Biochemist: A loop methionine stands out on this target, a phosphoesterase from Thermotogaceae, with the minibinder's side chains clustered around it.

The target is: MKRFLLISDSHVPVRMASLPDEILNSLKEYDGVIGLGDYVDLDTVILLEKFSKEFYGVHGNMDYPDVKEHLPFSKVLLVEGVTIGMCHGWGAPWDLKDRLLKVFNEKPQVILFGHTHEPEDTVKAGVRFLNPGSLAEGSYAVLELDGGEVRFELKTL

The starting binder is: SERALERAKKALEELREIAKEKSPKAYEYYEKNLEYYIRFLEEAKPEELISIVFSIFWFPGIREDVKEVARKYLGDI

Modelled complex:
């Protein structure tokens, strides 16, 4: 079993001064952290990398240029037999999932995304789409992977 | 294109006026970061402009307006 903290859209330092203490103090309780973009400064990314057991991150559209150079646009993980696509998302909220489906050469079982600031757990075209919401708005998630099973638990600050 | 950038700036101005009434946080954060946001738009690729406009004003209480205004000015990009 693997447990990940799943966060997106913290918008540090624009919308919040720093990551909440609740988040920072919990990083070591997880097997790793999955960051879905719009952090938005490199200091925030480095902090997550330094204090997490493992960090997997993609950049978002509002990230500063140095973050966009540091992290990829998309990433594929294989964890507990589950293929996971990571991509922040872009453009308007309409048809976003259709655009996300086109990001990956092979269709993952799960796509983790952000951008809309709306928590989401839906299925489209046989893919489960998971969005933790915006950390700046008090939303995040825990992702548990165990023997091919995916559990997604929304949490609030 | 310069035409797309001009439309993005018009979208931001319309959303700024709406935010004065509907979303004090969106208005406050836009005003605090205006210089940076304009520079960010000016350096962006045309295909990125709608993402930026959407993200700048994407706050509770104004999201339907953001969708409508973004579609109005940038829906064909």
């Amino acid at each position: 079993m693997k447990r990940f903290l799943l966060i997106s859209d913290s918008h540090v330092p624009v919308r919040m001064a720093s990551l909440p203490d609740e988040i920072l103090n919990s990083l070591k309780e997880y097997d790793g952290v999955i960051g879905l973009g719009d952090y938005v400064d490199l200091d925030t990314v480095i902090l997550l990398e330094k204090f997490s057991k493992e960090f997997y991150g993609v950049h978002g559209n509002m990230d500063y240029p140095d973050v966009k150079e540091h992290l990829p646009f998309s990433k594929v993980l294989l964890v507990e037999g589950v293929t996971i696509g990571m991509c922040h998302g872009w453009g308007a909220p309409w048809d976003l999932k259709d655009r996300l489906l086109k990001v990956f050469n092979e269709k993952p079982q799960v796509i983790l995304f952000g951008h809309t600031h709306e928590p989401e757990d839906t299925v489209k075209a046989g893919v489960r789409f998971l969005n933790p919401g915006s950390l700046a708005e008090g939303s995040y998630a825990v992702l548990e992977l165990d023997g091919g099973e995916v559990r997604f638990e929304l949490k609030t600050l | 294109s310069e035409r797309a950038l001009e439309r993005a700036k018009k979208a931001l101005e319309e959303l700024r006026e709406i935010a004065k009434e509907k979303s004090p946080k969106a208005y406050e954060y836009y005003e605090k970061n205006l210089e940076y946001y304009i520079r960010f738009l000016e350096e962006a690729k045309p295909e990125e402009l709608i993402s930026i406009v959407f993200s700048i004003f994407w706050f509770p209480g104004i999201r339907e307006d953001v969708k409508e205004v973004a579609r109005k000015y940038l829906g064909d990009i």

Structural biologist: That is target M62. All the structures and binding effects we discuss are computed predictions, not laboratory measurements. Substitutions are always in the binder, and each trial is compared with the current lead, the best design so far.

Biochemist: Binder F40, in helix 2, rests against that methionine. Up, down or flat: binding after F40->R?

Structural biologist: Flat, in the prediction. Arginine hydrogen-bonds to the backbone of target N61 but sits near the positive target K68, so gain and cost may cancel. The starting design remains the current lead.

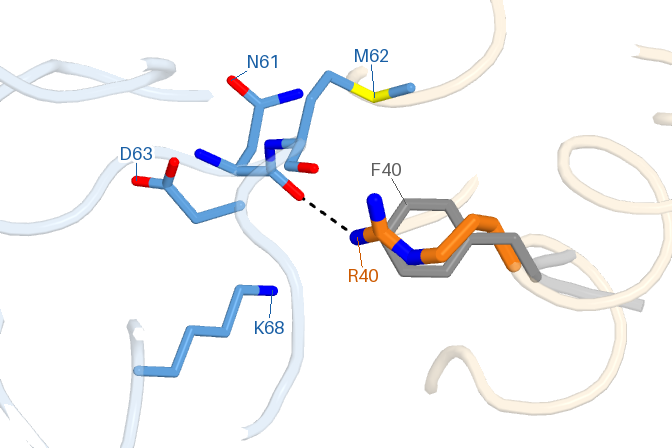
F40->R near target N61, M62 and K68, with the old side chain gray, the new one orange and target residues blue. Only one of the repeated predictions is pictured each time, with dashes for its possible hydrogen bonds; the text goes by what most predictions agree on, which may be fewer bonds.

Biochemist: F54, in helix 3, lies against target P93 and H115. Is the binder improved by F54->T with F40->D?

Structural biologist: It appears not; predicted binding worsens sharply, and no reliable pose emerges. Removing both aromatic rings probably costs packing, though their effects cannot be separated.

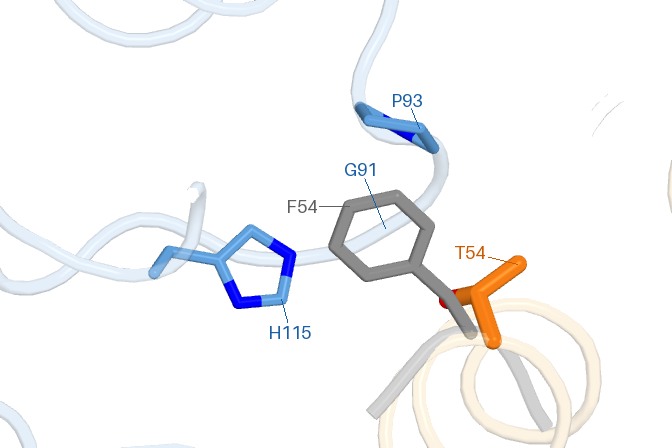
F54->T beside target G91, P93 and H115.

Biochemist: R63, in helix 4, forms a salt bridge with target E137. I only have budget for improvements. Does R63->K with F54->R qualify?

Structural biologist: It doesn't; predicted binding falls steeply. The binder's placement is too uncertain for contacts to explain why.

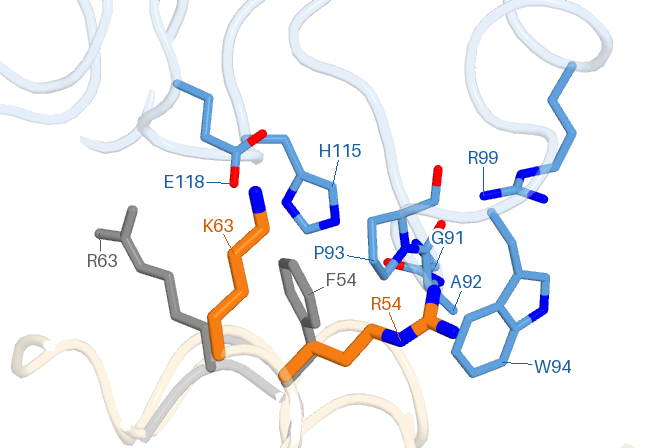
F54->R and R63->K, laid onto the earlier design's pose, near target P93, H115 and E118.

Biochemist: S55, in helix 3, touches target M62 and hydrogen-bonds to target N61, while its backbone bonds to target R15. Briefly: S55->D and binding?

Structural biologist: The model says it impairs it. Aspartate loses the N61 bond and approaches target D9 and D38, which probably repel it.

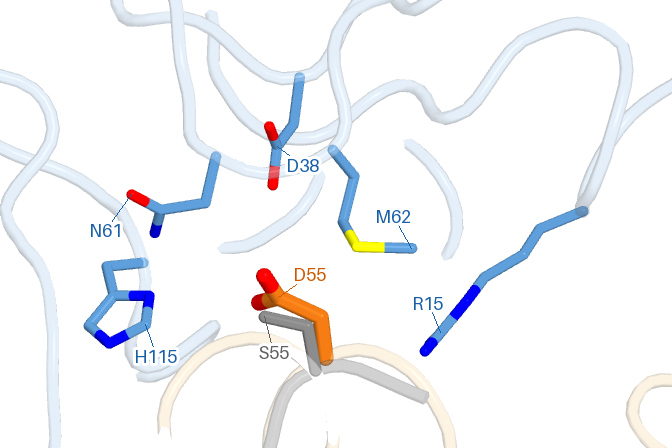
S55->D among target R15, D38, N61 and M62.

Biochemist: On the same helix, S51 meets target N61 and bonds to the backbone of target G91, while I56 grazes target R15 and M62. How would binding shift with S51->D and I56->D?

Structural biologist: It would be expected to weaken. There is no dependable pose, so a penalty for burying the new acids is only a guess.

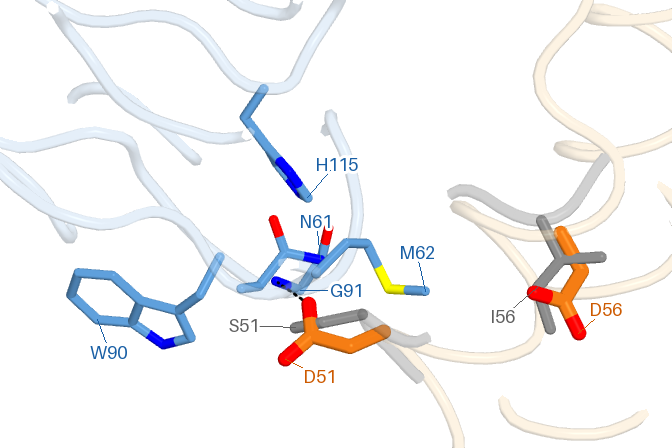
S51->D and I56->D with target N61, M62 and G91.

Biochemist: Back to F54, against target P93 and H115. F57, also in helix 3, has no consistent partner. Does the binder do better with F54->W and F57->G?

Structural biologist: Yes, predicted binding is better, and this becomes the current lead. Tryptophan keeps the old contacts, reaches target T116 and hydrogen-bonds to the H115 backbone, which a phenylalanine ring cannot do. Glycine only brushes target R15. Contacts shift elsewhere, and binder R63 loses its bridge to target E137. Tryptophan is a plausible cause, but neither substitution is tested alone.

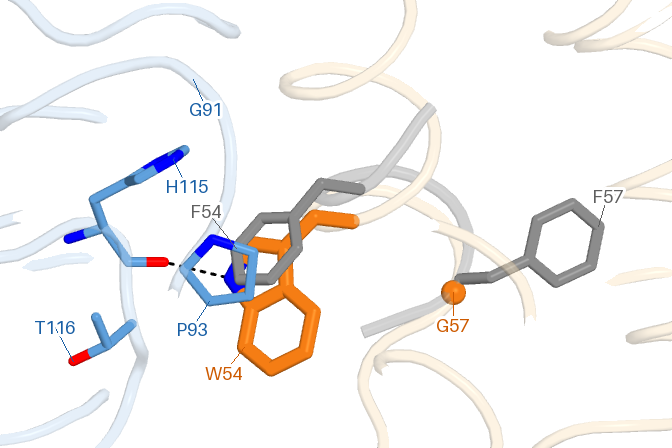
F54->W and F57->G with target P93, H115 and T116.

Biochemist: The binder's loop residue W58 now leans on target H117 and E137, its backbone bonded to target R15. Is binding up, down or flat after W58->T?

Structural biologist: Up, by a large predicted margin, so it joins the current lead. Threonine keeps the R15 bond and H117 contact. Binder R63 trades a salt bridge with target E118 for one with E137, and binder Y37 meets target V14. Perhaps the bulky ring obstructs access to E137.

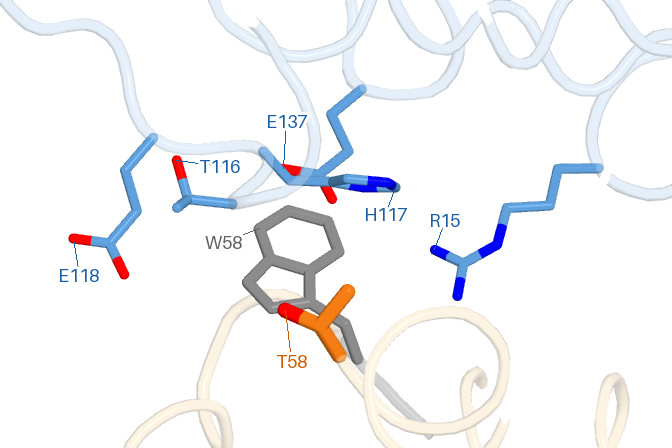
W58->T near target R15, H117, E118 and E137.

Biochemist: With R63 on those target glutamates and F40 on target M62, is the binder improved by F40->N and R63->D?

Structural biologist: It appears not; modelled binding is far worse, without a trustworthy pose. An acid facing glutamates could be repelled, and losing the ring may add to the cost.

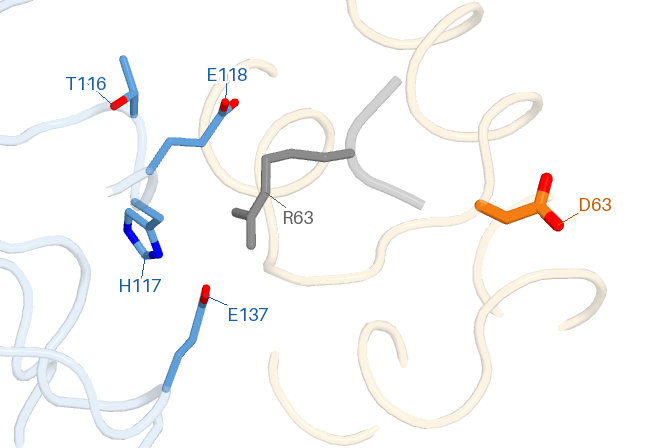
R63->D, laid onto the earlier design's pose, near target H117, E118 and E137.

Biochemist: S51 still touches target N61 and bonds to target G91. Does S51->F earn a place in my budget?

Structural biologist: It doesn't; predicted binding drops heavily. The ring contacts target N61, W90 and G91 but gives up the hydrogen bond, and binder E64 ends up near the like-charged target E118. This spot seems to suit a small polar group.

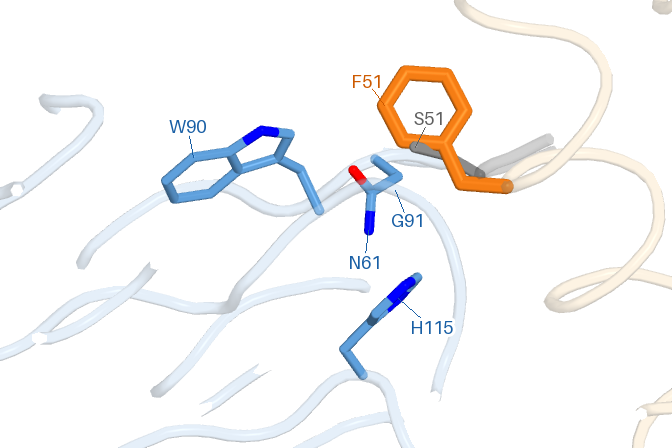
S51->F against target N61, W90 and G91.

Biochemist: W54 spans target P93, H115 and T116. In brief, what does W54->L do to binding?

Structural biologist: It impairs it severely, by the prediction. Leucine touches target A92 and P93 but loses H115, T116 and the hydrogen bond, suggesting that tryptophan's reach and ring NH matter.

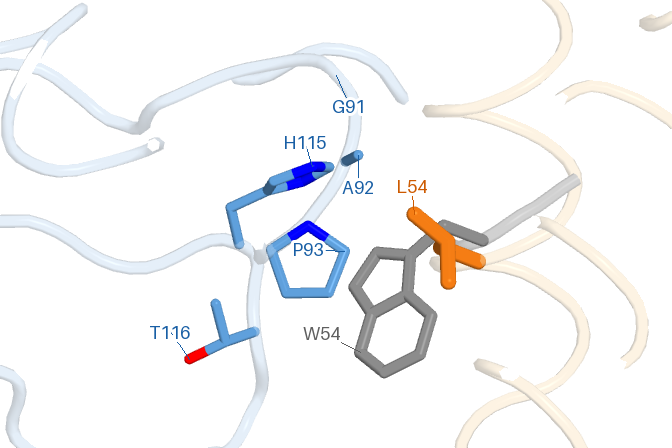
W54->L with target A92, P93, H115 and T116.

Biochemist: K67, in helix 4, lies on target P93 and pairs with target E118. How would binding shift with K67->R?

Structural biologist: The model suggests it would not shift. Arginine keeps the salt bridge and exchanges P93 for target W94, apparently an even trade. Lysine stays.

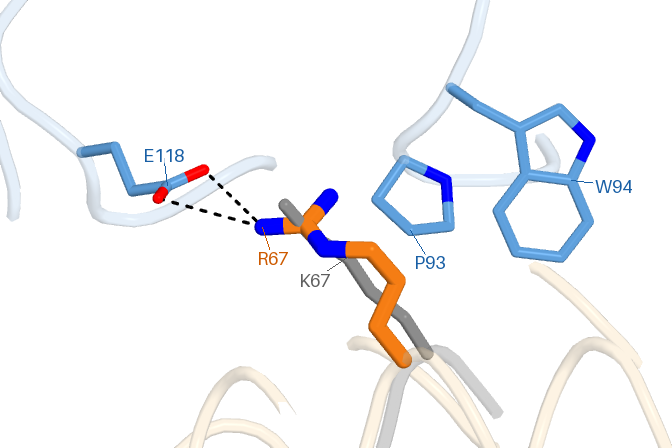
K67->R beside target P93, W94 and E118.

Biochemist: I56 now bonds to target R15 through its backbone, and S51 sits at target N61 and G91. Is binding better with S51->D and I56->V?

Structural biologist: No, it is predicted to be worse. Valine keeps the backbone bond, and aspartate bonds to both N61 and G91. However, binder I52 leaves target M62 and binder E64 nears target E118, which may outweigh the added bond.

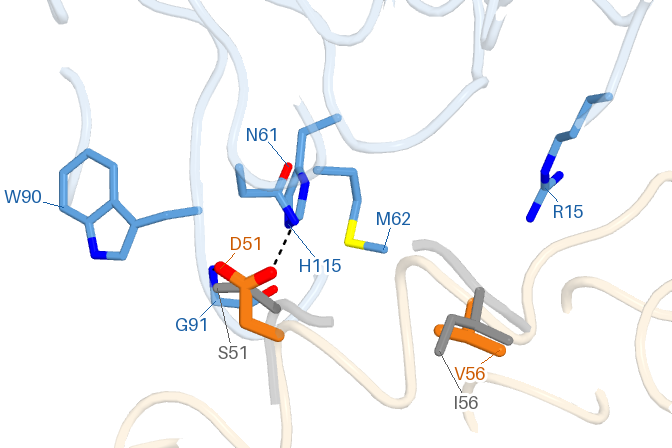
S51->D and I56->V with target R15, N61, M62 and G91.

Biochemist: F40 and S55 both touch target M62. Up, down or flat after F40->W and S55->T?

Structural biologist: Down, as modelled. Both keep their partners, but binder Y37 loses target V14 and binder E64 again approaches target E118. The extra bulk may nudge the binder out of position.

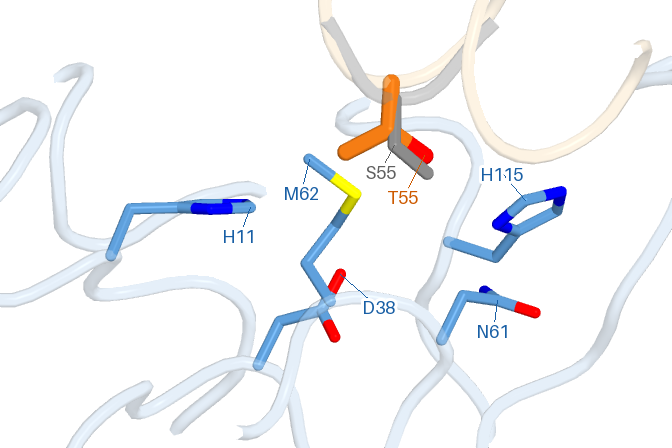
S55->T near target D38, N61 and M62.

Biochemist: At those same positions on target M62, is the binder improved by F40->R and S55->E?

Structural biologist: It appears not; computed binding is much weaker. Arginine bonds to the backbone of target N61. Glutamate bonds to target N61, H88, H115 and H117, yet lies near target D9 and D38. Since F40->R alone is neutral in the starting design and S55->D is harmful there, I suspect repulsion between acids.

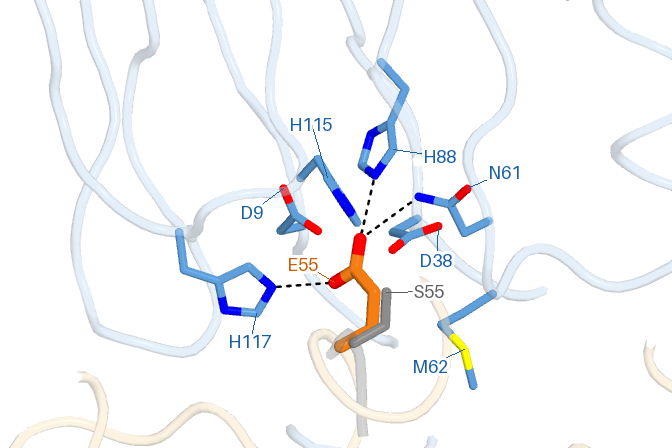
S55->E among target D9, D38, N61, H88, H115 and H117.

Biochemist: I50, in helix 3, covers target G91, A92 and W94. Does I50->F qualify for my budget?

Structural biologist: It doesn't; predicted binding is flat, so isoleucine stays. The ring covers the same residues, and added packing elsewhere brings no evident benefit. Either hydrophobic side chain seems adequate.

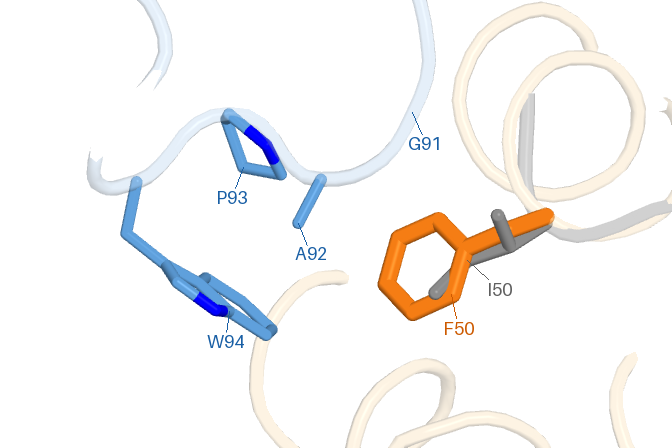
I50->F beside target G91, A92 and W94.

Biochemist: A70, in helix 4, touches target W94, and F40 still rests on target M62. Briefly: F40->R with A70->L?

Structural biologist: The pair improves predicted binding, and both enter the current lead. Leucine reaches target P93 as well as W94. Arginine lies along target M62 and bonds to the backbones of N61 and M62, though target K68 is close. Binder R63 gains a bond to the backbone of target H117 and takes over the target E118 bridge from binder K67. Given arginine's earlier neutral result, fuller hydrophobic packing by leucine is a reasonable explanation, but A70->L is not isolated.

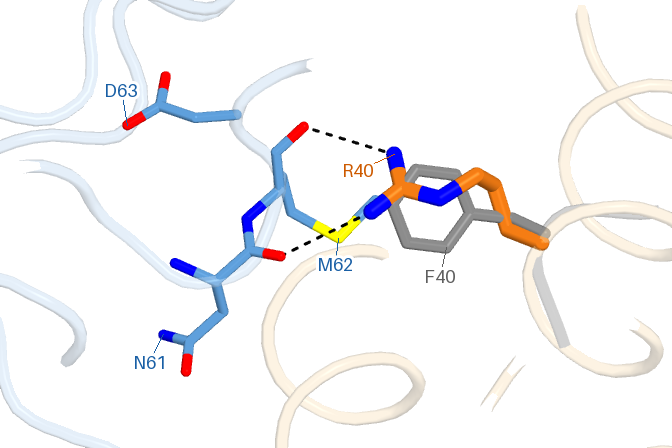
F40->R with target N61, M62 and D63.

Biochemist: So R63 engages target H117, E118 and E137, while K67 lies across target P93 and W94. How would binding shift with R63->T and K67->N?

Structural biologist: It would likely weaken, according to the model. Threonine scarcely reaches E118, and asparagine only skims P93 and W94. The shorter, neutral side chains probably suffer from losing both salt bridges and packing.

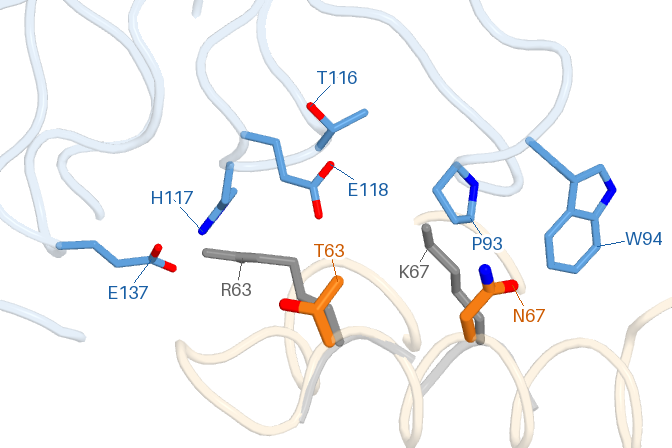
R63->T and K67->N near target P93, W94, H117, E118 and E137.

Biochemist: Which design comes out best overall?

Structural biologist: The one carrying F40->R, F54->W, F57->G, W58->T and A70->L. It is predicted to bind far better than the start, with a confidently modelled interface.

Its sequence is: SERALERAKKALEELREIAKEKSPKAYEYYEKNLEYYIRRLEEAKPEELISIVWSIGTFPGIREDVKEVLRKYLGDI

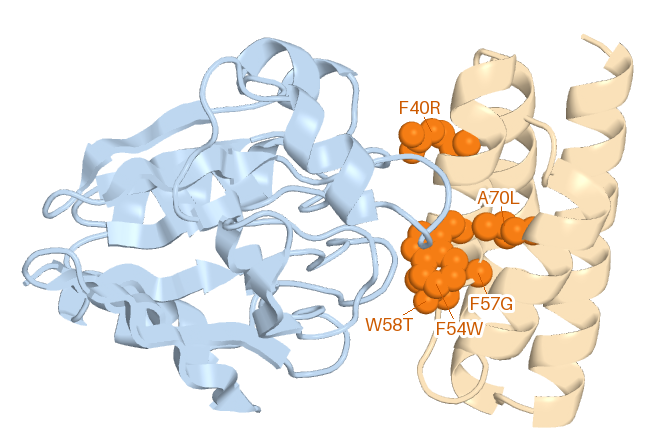
The final complex, with the target pale blue, the binder pale orange and side chains that differ from the start as orange spheres.

Biochemist: What does this target want from a binder?

Structural biologist: The predictions favor tryptophan at binder position 54, against target P93, H115 and T116, and small serines at 51 and 55. They prefer threonine to tryptophan at 58, in a stretch whose backbone holds target R15. They also favor a long, positive side chain at 63 for target E118 and E137, with hydrophobic residues at 50 and 70 and lysine or arginine at 67 covering the target loop from G91 to W94. At 40, phenylalanine or arginine can sit beside target M62.

They argue against acids at binder position 55, near target D9 and D38, a bulky ring at 51, leucine at 54, and shortening 63 and 67 together.